# A helical minibinder on the sheet of an SRPBCC domain

The target is an SRPBCC domain-containing protein from Bacteroidota: MKPPVINEVEIGCSPAMILSAFYDPEHLKGWWGVEKSLIELRTGGVFTLAWDYSEAGVKYVSSGLISNFKPAARLCIETMIYVNPERSILGPMTMDISVAKTEIGGHLKVIQDGYQSGGDWDWYHEAVVDAWPKALQFLKNYLESVAK

The starting binder has 68 residues: SLEERLREAQEKAIEVHVKLIKLFIKHPDDLDDPDKQPVLQELVEELTEIHREMKRLRREIEEEEEEQ

Backbone model:
Amino acid sequence: MKPPVINEVEIGCSPAMILSAFYDPEHLKGWWGVEKSLIELRTGGVFTLAWDYSEAGVKYVSSGLISNFKPAARLCIETMIYVNPERSILGPMTMDISVAKTEIGGHLKVIQDGYQSGGDWDWYHEAVVDAWPKALQFLKNYLESVAK
Amino acid sequence: SLEERLREAQEKAIEVHVKLIKLFIKHPDDLDDPDKQPVLQELVEELTEIHREMKRLRREIEEEEEEQ
Repeated sequence: MKPPVINEVEIGCSPAMILSAFYDPEHLKGWWGVEKSLIELRTGGVFTLAWDYSEAGVKYVSSGLISNFKPAARLCIETMIYVNPERSILGPMTMDISVAKTEIGGHLKVIQDGYQSGGDWDWYHEAVVDAWPKALQFLKNYLESVAK
Repeated sequence: SLEERLREAQEKAIEVHVKLIKLFIKHPDDLDDPDKQPVLQELVEELTEIHREMKRLRREIEEEEEEQ
């Protein structure tokens, strides 16, 4: 089994705004490039994100169930799977997004877990380890720009 | 066992997620129109029920562990 991928960043805007970046379609598109989504923002609701939208459809899709949602504080996804058409389907995984209030705004922590070993899991774990720190830095810049 | 039932529910959730993803890949523009994607609503409802079952099973497993 591969270790969880854990990333943290402090962002100079409200915890509510930070957490909304993971479910608000305008924010999802702005920082994460999510072009299509289906999110029912409640426990038991679906959490589906899609990337690389074209006339041929979408290319990459992740889908899971919201296991916990606390406004401005926590969004947890379970039974998450990821589809890349050039690879096998990966899952189940979890994603745990939490925000703690700080003096300048909020402290965001993102944990993605459930990695198996071998084959496309090794590729995916390595890709996610590389991508998340860059994505969270972009998110910080995006949110601080939007919040003025 | 309760744990076996939880695994079975999780596997069913994965199967439904795969069906939902296939709809997303093929028909991303139709997902906002319920008249065009009635199967989507059925899949979402199925996932809601599976979530309730998983939550109930987890609670029962915790209760058994506490009684030891």

The site is a run of target strands bearing L38, V46, S63, G64, L65, E78 and I81, bordered by loop residues such as V58, T79 and P92. All structures and binding outcomes here are computed, not measured. Substitutions are always in the binder, and each mutant is built on and compared with the best design so far.

## The centre of the sheet and its rim

The first mutant combines H17Y, P28W, T48V and R58E. H17 hydrogen-bonds to target S63, P28 rests against target K36 and Y53, T48 hydrogen-bonds to target R42, and R58 pairs with target E78. These substitutions are predicted to leave the binder holding the target far less tightly. No reliable complex emerges; lost polar bonds and an acid placed near E78 are plausible causes.

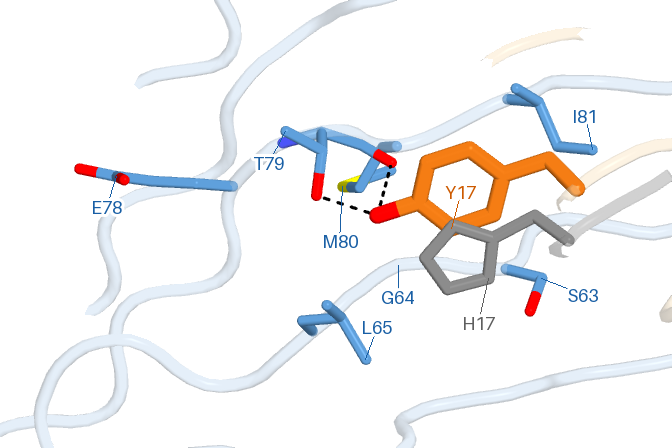
H17Y beside target S63, G64 and L65, with the old side chain gray, the new one orange and target residues blue. Here and below, any dashes link polar atoms that lie close in one sampled model; the discussion ignores those that don't recur across predictions.

V18A and T48I replace a valine touching target I89 and the threonine bonded to target R42. Introducing them sharply lowers predicted affinity. The placement is uncertain, but alanine offers less surface and isoleucine cannot make that bond.

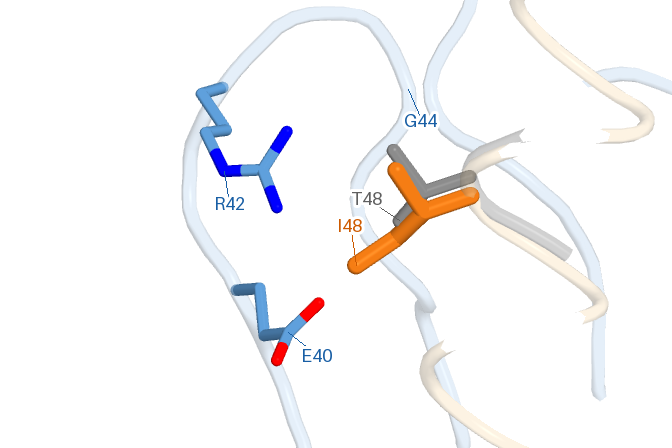
T48I near target E40, R42 and G44.

E3K alters a residue with no lasting contact, while H17F replaces the histidine lying over target S63, G64, L65 and I81. This mutant is predicted to bind better, and both substitutions are kept. F17 gives up the S63 bond but also reaches target T79, to which binder Q10 now hydrogen-bonds. K3 stays clear, so the likely contributor is the phenyl ring, suited to the flat patch over a glycine.

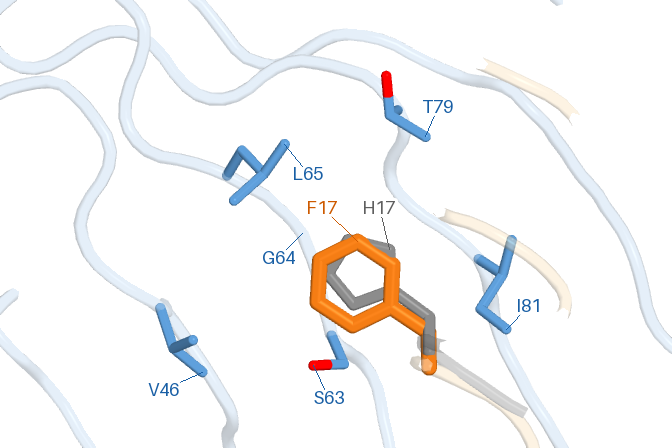
H17F among target S63, G64, L65, T79 and I81.

A13N, I25L and R52A follow. A13 grazes target T79, I25 touches target V58 and V61, and R52 has no partner. The model says the set strengthens the interface, and it is carried forward. The pose shifts: N13 hydrogen-bonds to the T79 backbone as binder Q10 lets go, L25 meets target Y53 and V58, and binder H51 bonds to target E78. The new polar links may explain the gain.

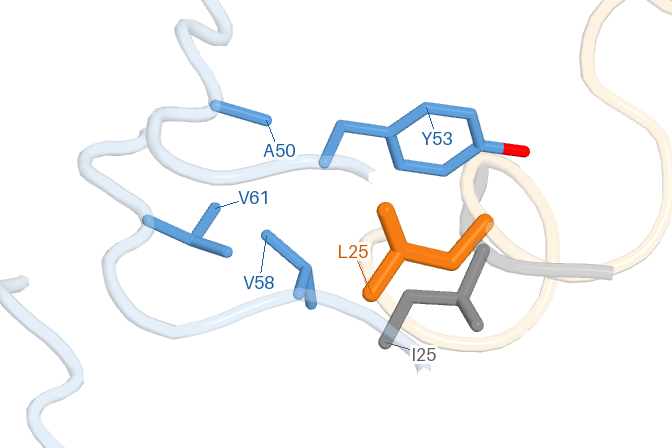
I25L near target Y53, V58 and V61, with the old binder laid onto the new pose.

F17L and L40Q replace the central ring and a leucine that brushes target L38. The change seems to hurt predicted binding badly, and no dependable pose results. Leucine may cover the flat patch poorly, though the polar Q40 could share the blame.

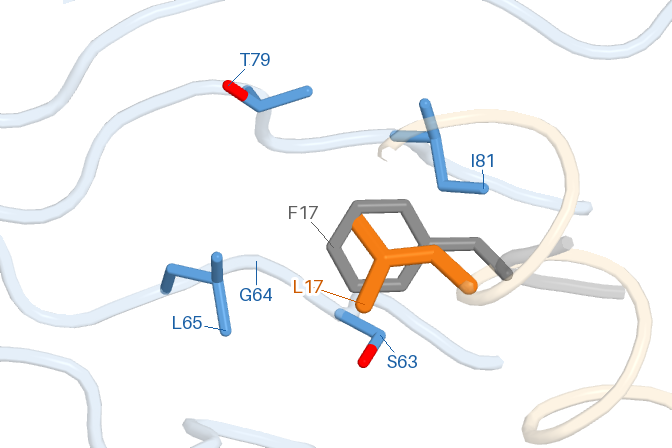
F17L beside target S63, G64, L65 and I81.

## The flanks of the first helix

In L20W, L25K and H51A, the outgoing L20 touches target V46, L25 touches target Y53 and V58, and H51 bonds to target E78. This mutant is expected to hold the target much more loosely. W20 gains hydrogen bonds to target T48 and S63, but K25 brings charge against target valines and A51 loses the E78 bond. Those costs may outweigh the added contacts.

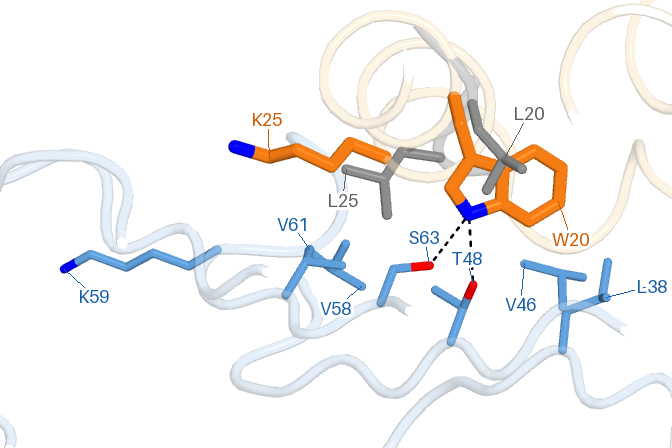
L20W and L25K with target L38, V46, T48, V58, V61 and S63.

Q10E changes a residue resting on target P92, and L23V, D33E and K36P change binder residues with no stable contact. Introducing all four keeps predicted affinity about level, and they are not retained. E10 still meets P92, and the others remain off the interface.

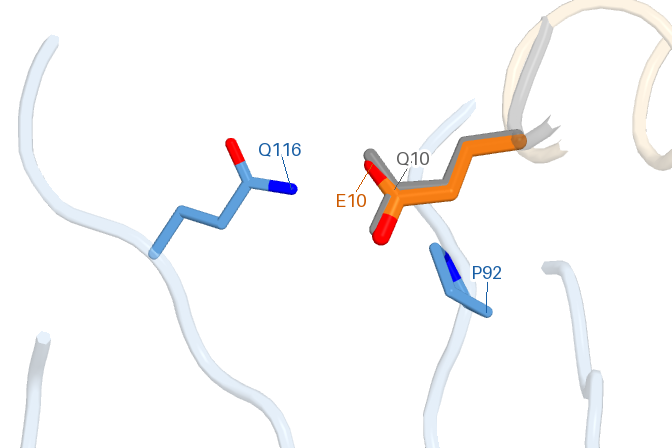
Q10E near target P92 and Q116.

N13T, L25W and L47H replace the asparagine bonded to target T79 and the leucines against target V58 and L65, respectively. This mutant is predicted to bind far worse and cannot be placed with confidence. Threonine may be too short for the bond, tryptophan too bulky, or histidine too polar.

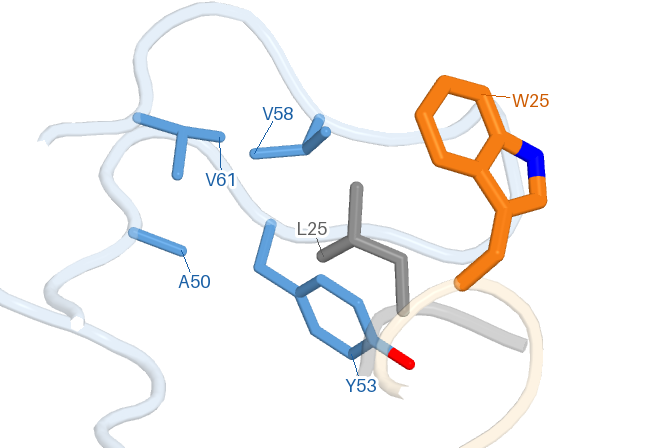
L25W near target Y53, V58 and V61, with the mutant laid onto the earlier pose.

F17Q and L31P exchange the ring over target G64 and a leucine touching target L38. The model says the pair weakens the interface. Q17 hydrogen-bonds to target S63 and the backbones of G64 and T79, while P31 loses contact. Polar bonds may not repay the loss of nonpolar burial, and proline may also disturb the second helix.

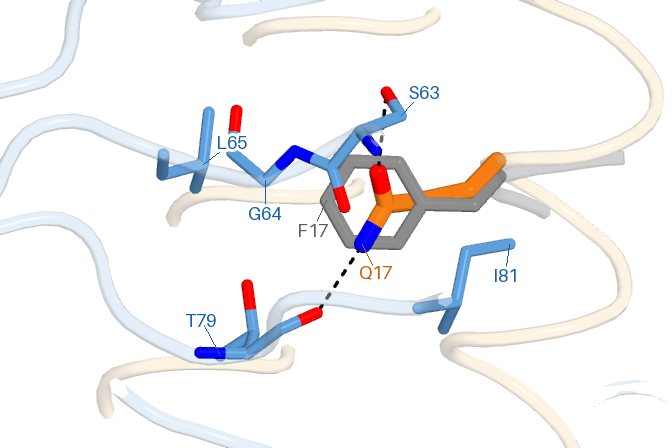
F17Q among target S63, G64, T79 and I81.

## The charged edges

The next mutant carries Q10E, P28E, L47A and H51N. Q10 touches target P92, P28 skims target Y53, L47 meets target L65, and H51 bonds to target E78. The change seems to help predicted binding, and all four are adopted. E10, A47 and N51 keep those partners, E28 forms a salt bridge with target K36, and binder K55 forms another with E78. Complementary charge may contribute, but no substitution is isolated.

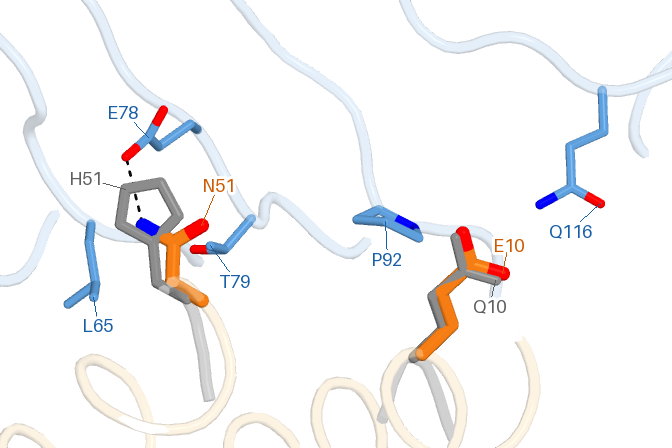
H51N and Q10E with target E78, T79 and P92.

N13S, V18F, F24Y and L25M all fall in the first helix. N13 bonds to target T79, V18 brushes target I81 and I89, F24 fills the space between target K36, L38, T48 and A50, and L25 touches target V58. Together the substitutions leave computed binding far weaker. With no trustworthy pose, crowding at 18 or 24 and a lost bond at 13 remain guesses.

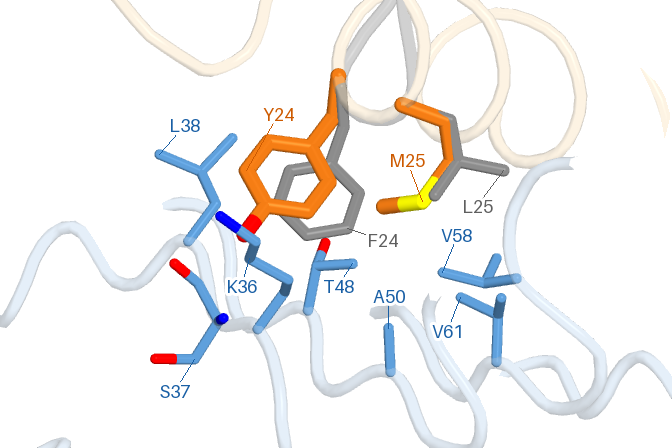
F24Y and L25M near target K36, L38, A50 and V58.

Q37R alters a residue without a partner, and T48I one that now only grazes target L65. Introducing the pair lowers predicted affinity. R37 gains a salt bridge with target E40 and I48 makes slight contact with target G44 and L65, so the contacts do not explain the decline.

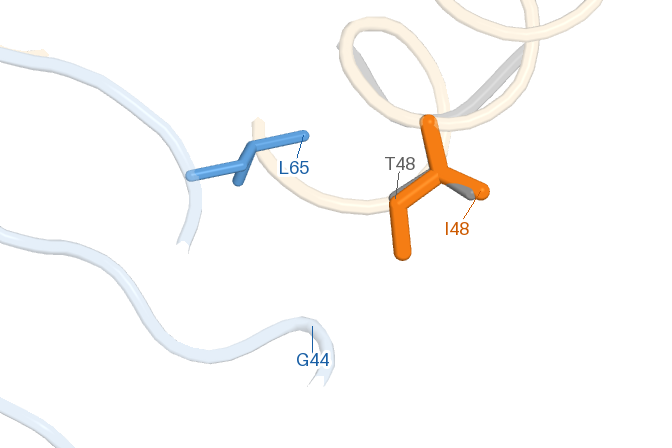
T48I beside target G44 and L65.

## The outer surface

D30N and E49A each remove an acid with no lasting target contact. The mutant is expected to bind about equally well and is set aside. Neither new residue engages the target. Binder E28 loses its bridge to target K36 as backbone hydrogen bonds to that lysine appear, suggesting the bridge is replaceable.

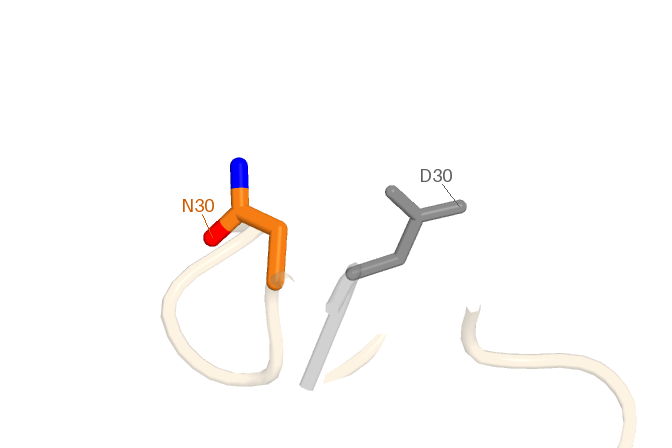
D30N, with no target residue close enough to draw.

K12R and V39T also change residues away from the target. The model says they leave the interface about as strong, and neither is kept. Both stay out of contact, and the loss of binder L31's touch on target L38 appears to cost little.

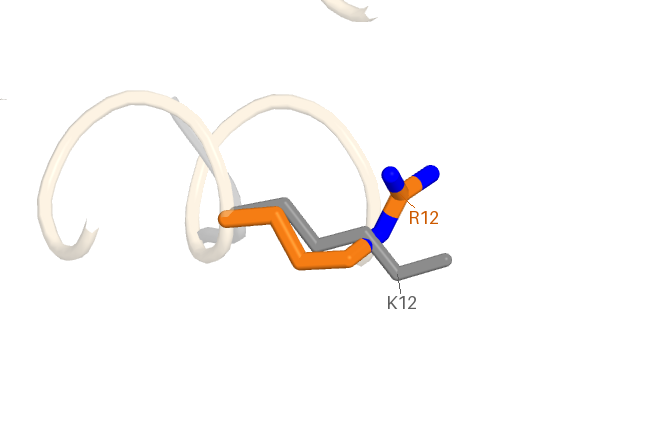
K12R, with no target residue within drawing range.

## Around target T79

E10R, L20F, N51R and M54Q come together. E10 touches target P92, L20 now has no steady partner, N51 bonds to target E78, and M54 grazes target T79 and P92. The change seems to hurt predicted binding. R10 and Q54 keep similar contacts, F20 reaches target V46, and R51 bridges to E78 while binder K55 loses that bridge. The two positive side chains may be competing for one acid.

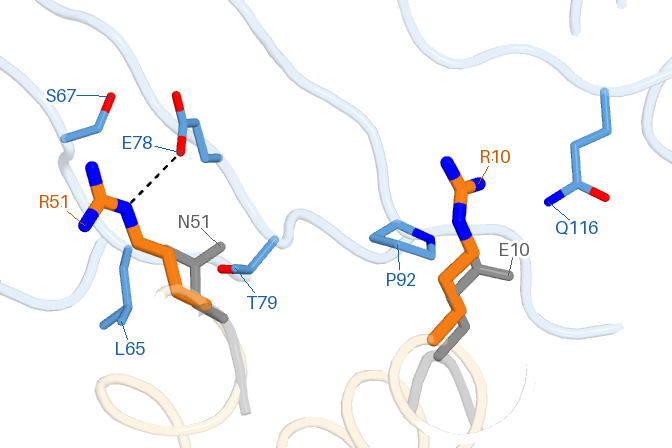
N51R and E10R with target S67, E78, T79 and P92.

E10Q, F17H, L25F and N51I replace residues that meet target P92, the G64 patch, V58 and E78, respectively. They are predicted to leave the binder holding the target much less tightly. H17 regains the S63 bond but drops target T79, I51 cannot bond to E78, and F25 reaches target A50 while binder F24 loses A50 and target T48. The extra ring may push F24 from its seat, compounding the other losses.

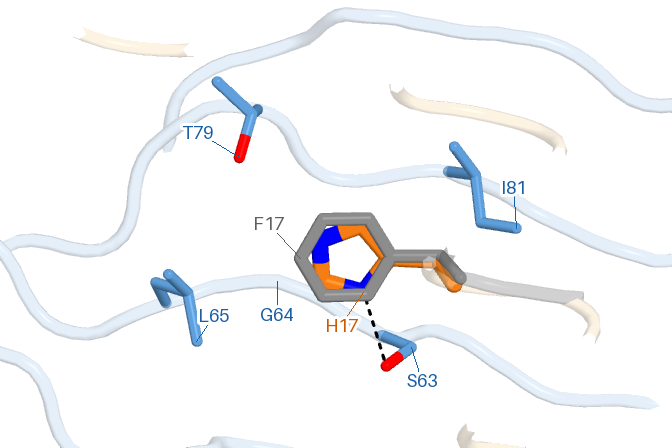
F17H among target S63, G64, L65, T79 and I81.

## What the site favors

The best design overall, predicted to bind far better than the start and with a confidently modelled interface, carries E3K, Q10E, A13N, H17F, I25L, P28E, L47A, H51N and R52A: SLKERLREAEEKNIEVFVKLIKLFLKHEDDLDDPDKQPVLQELVEEATEINAEMKRLRREIEEEEEEQ

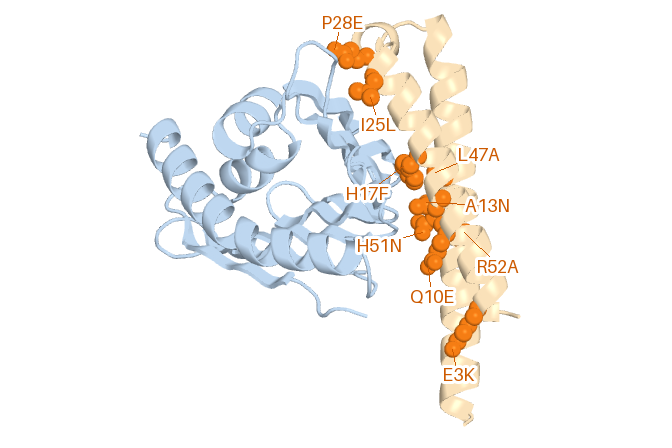
The final complex, with the target pale blue, the binder pale orange and side chains that differ from the start as orange spheres.

The predictions favor a nonpolar stripe along the binder's first helix: phenylalanine at 17 over target G64, isoleucines at 14 and 21 against target I89 and I81, phenylalanine at 24 beside target L38, and leucine at 25 against target V58. Around it they favor asparagine at 13 for the target T79 backbone, and a neutral hydrogen-bond donor at 51 with lysine at 55 for target E78. An acid at 28 suits target K36 but appears optional.

They disfavor replacing F17, putting bulk or charge at 25, placing a nonpolar residue at 48, and giving up the hydrogen bond at 13 or 51, although each warning comes from mutants with several substitutions. Extra hydrogen bonds or salt bridges do not by themselves ensure better predicted binding.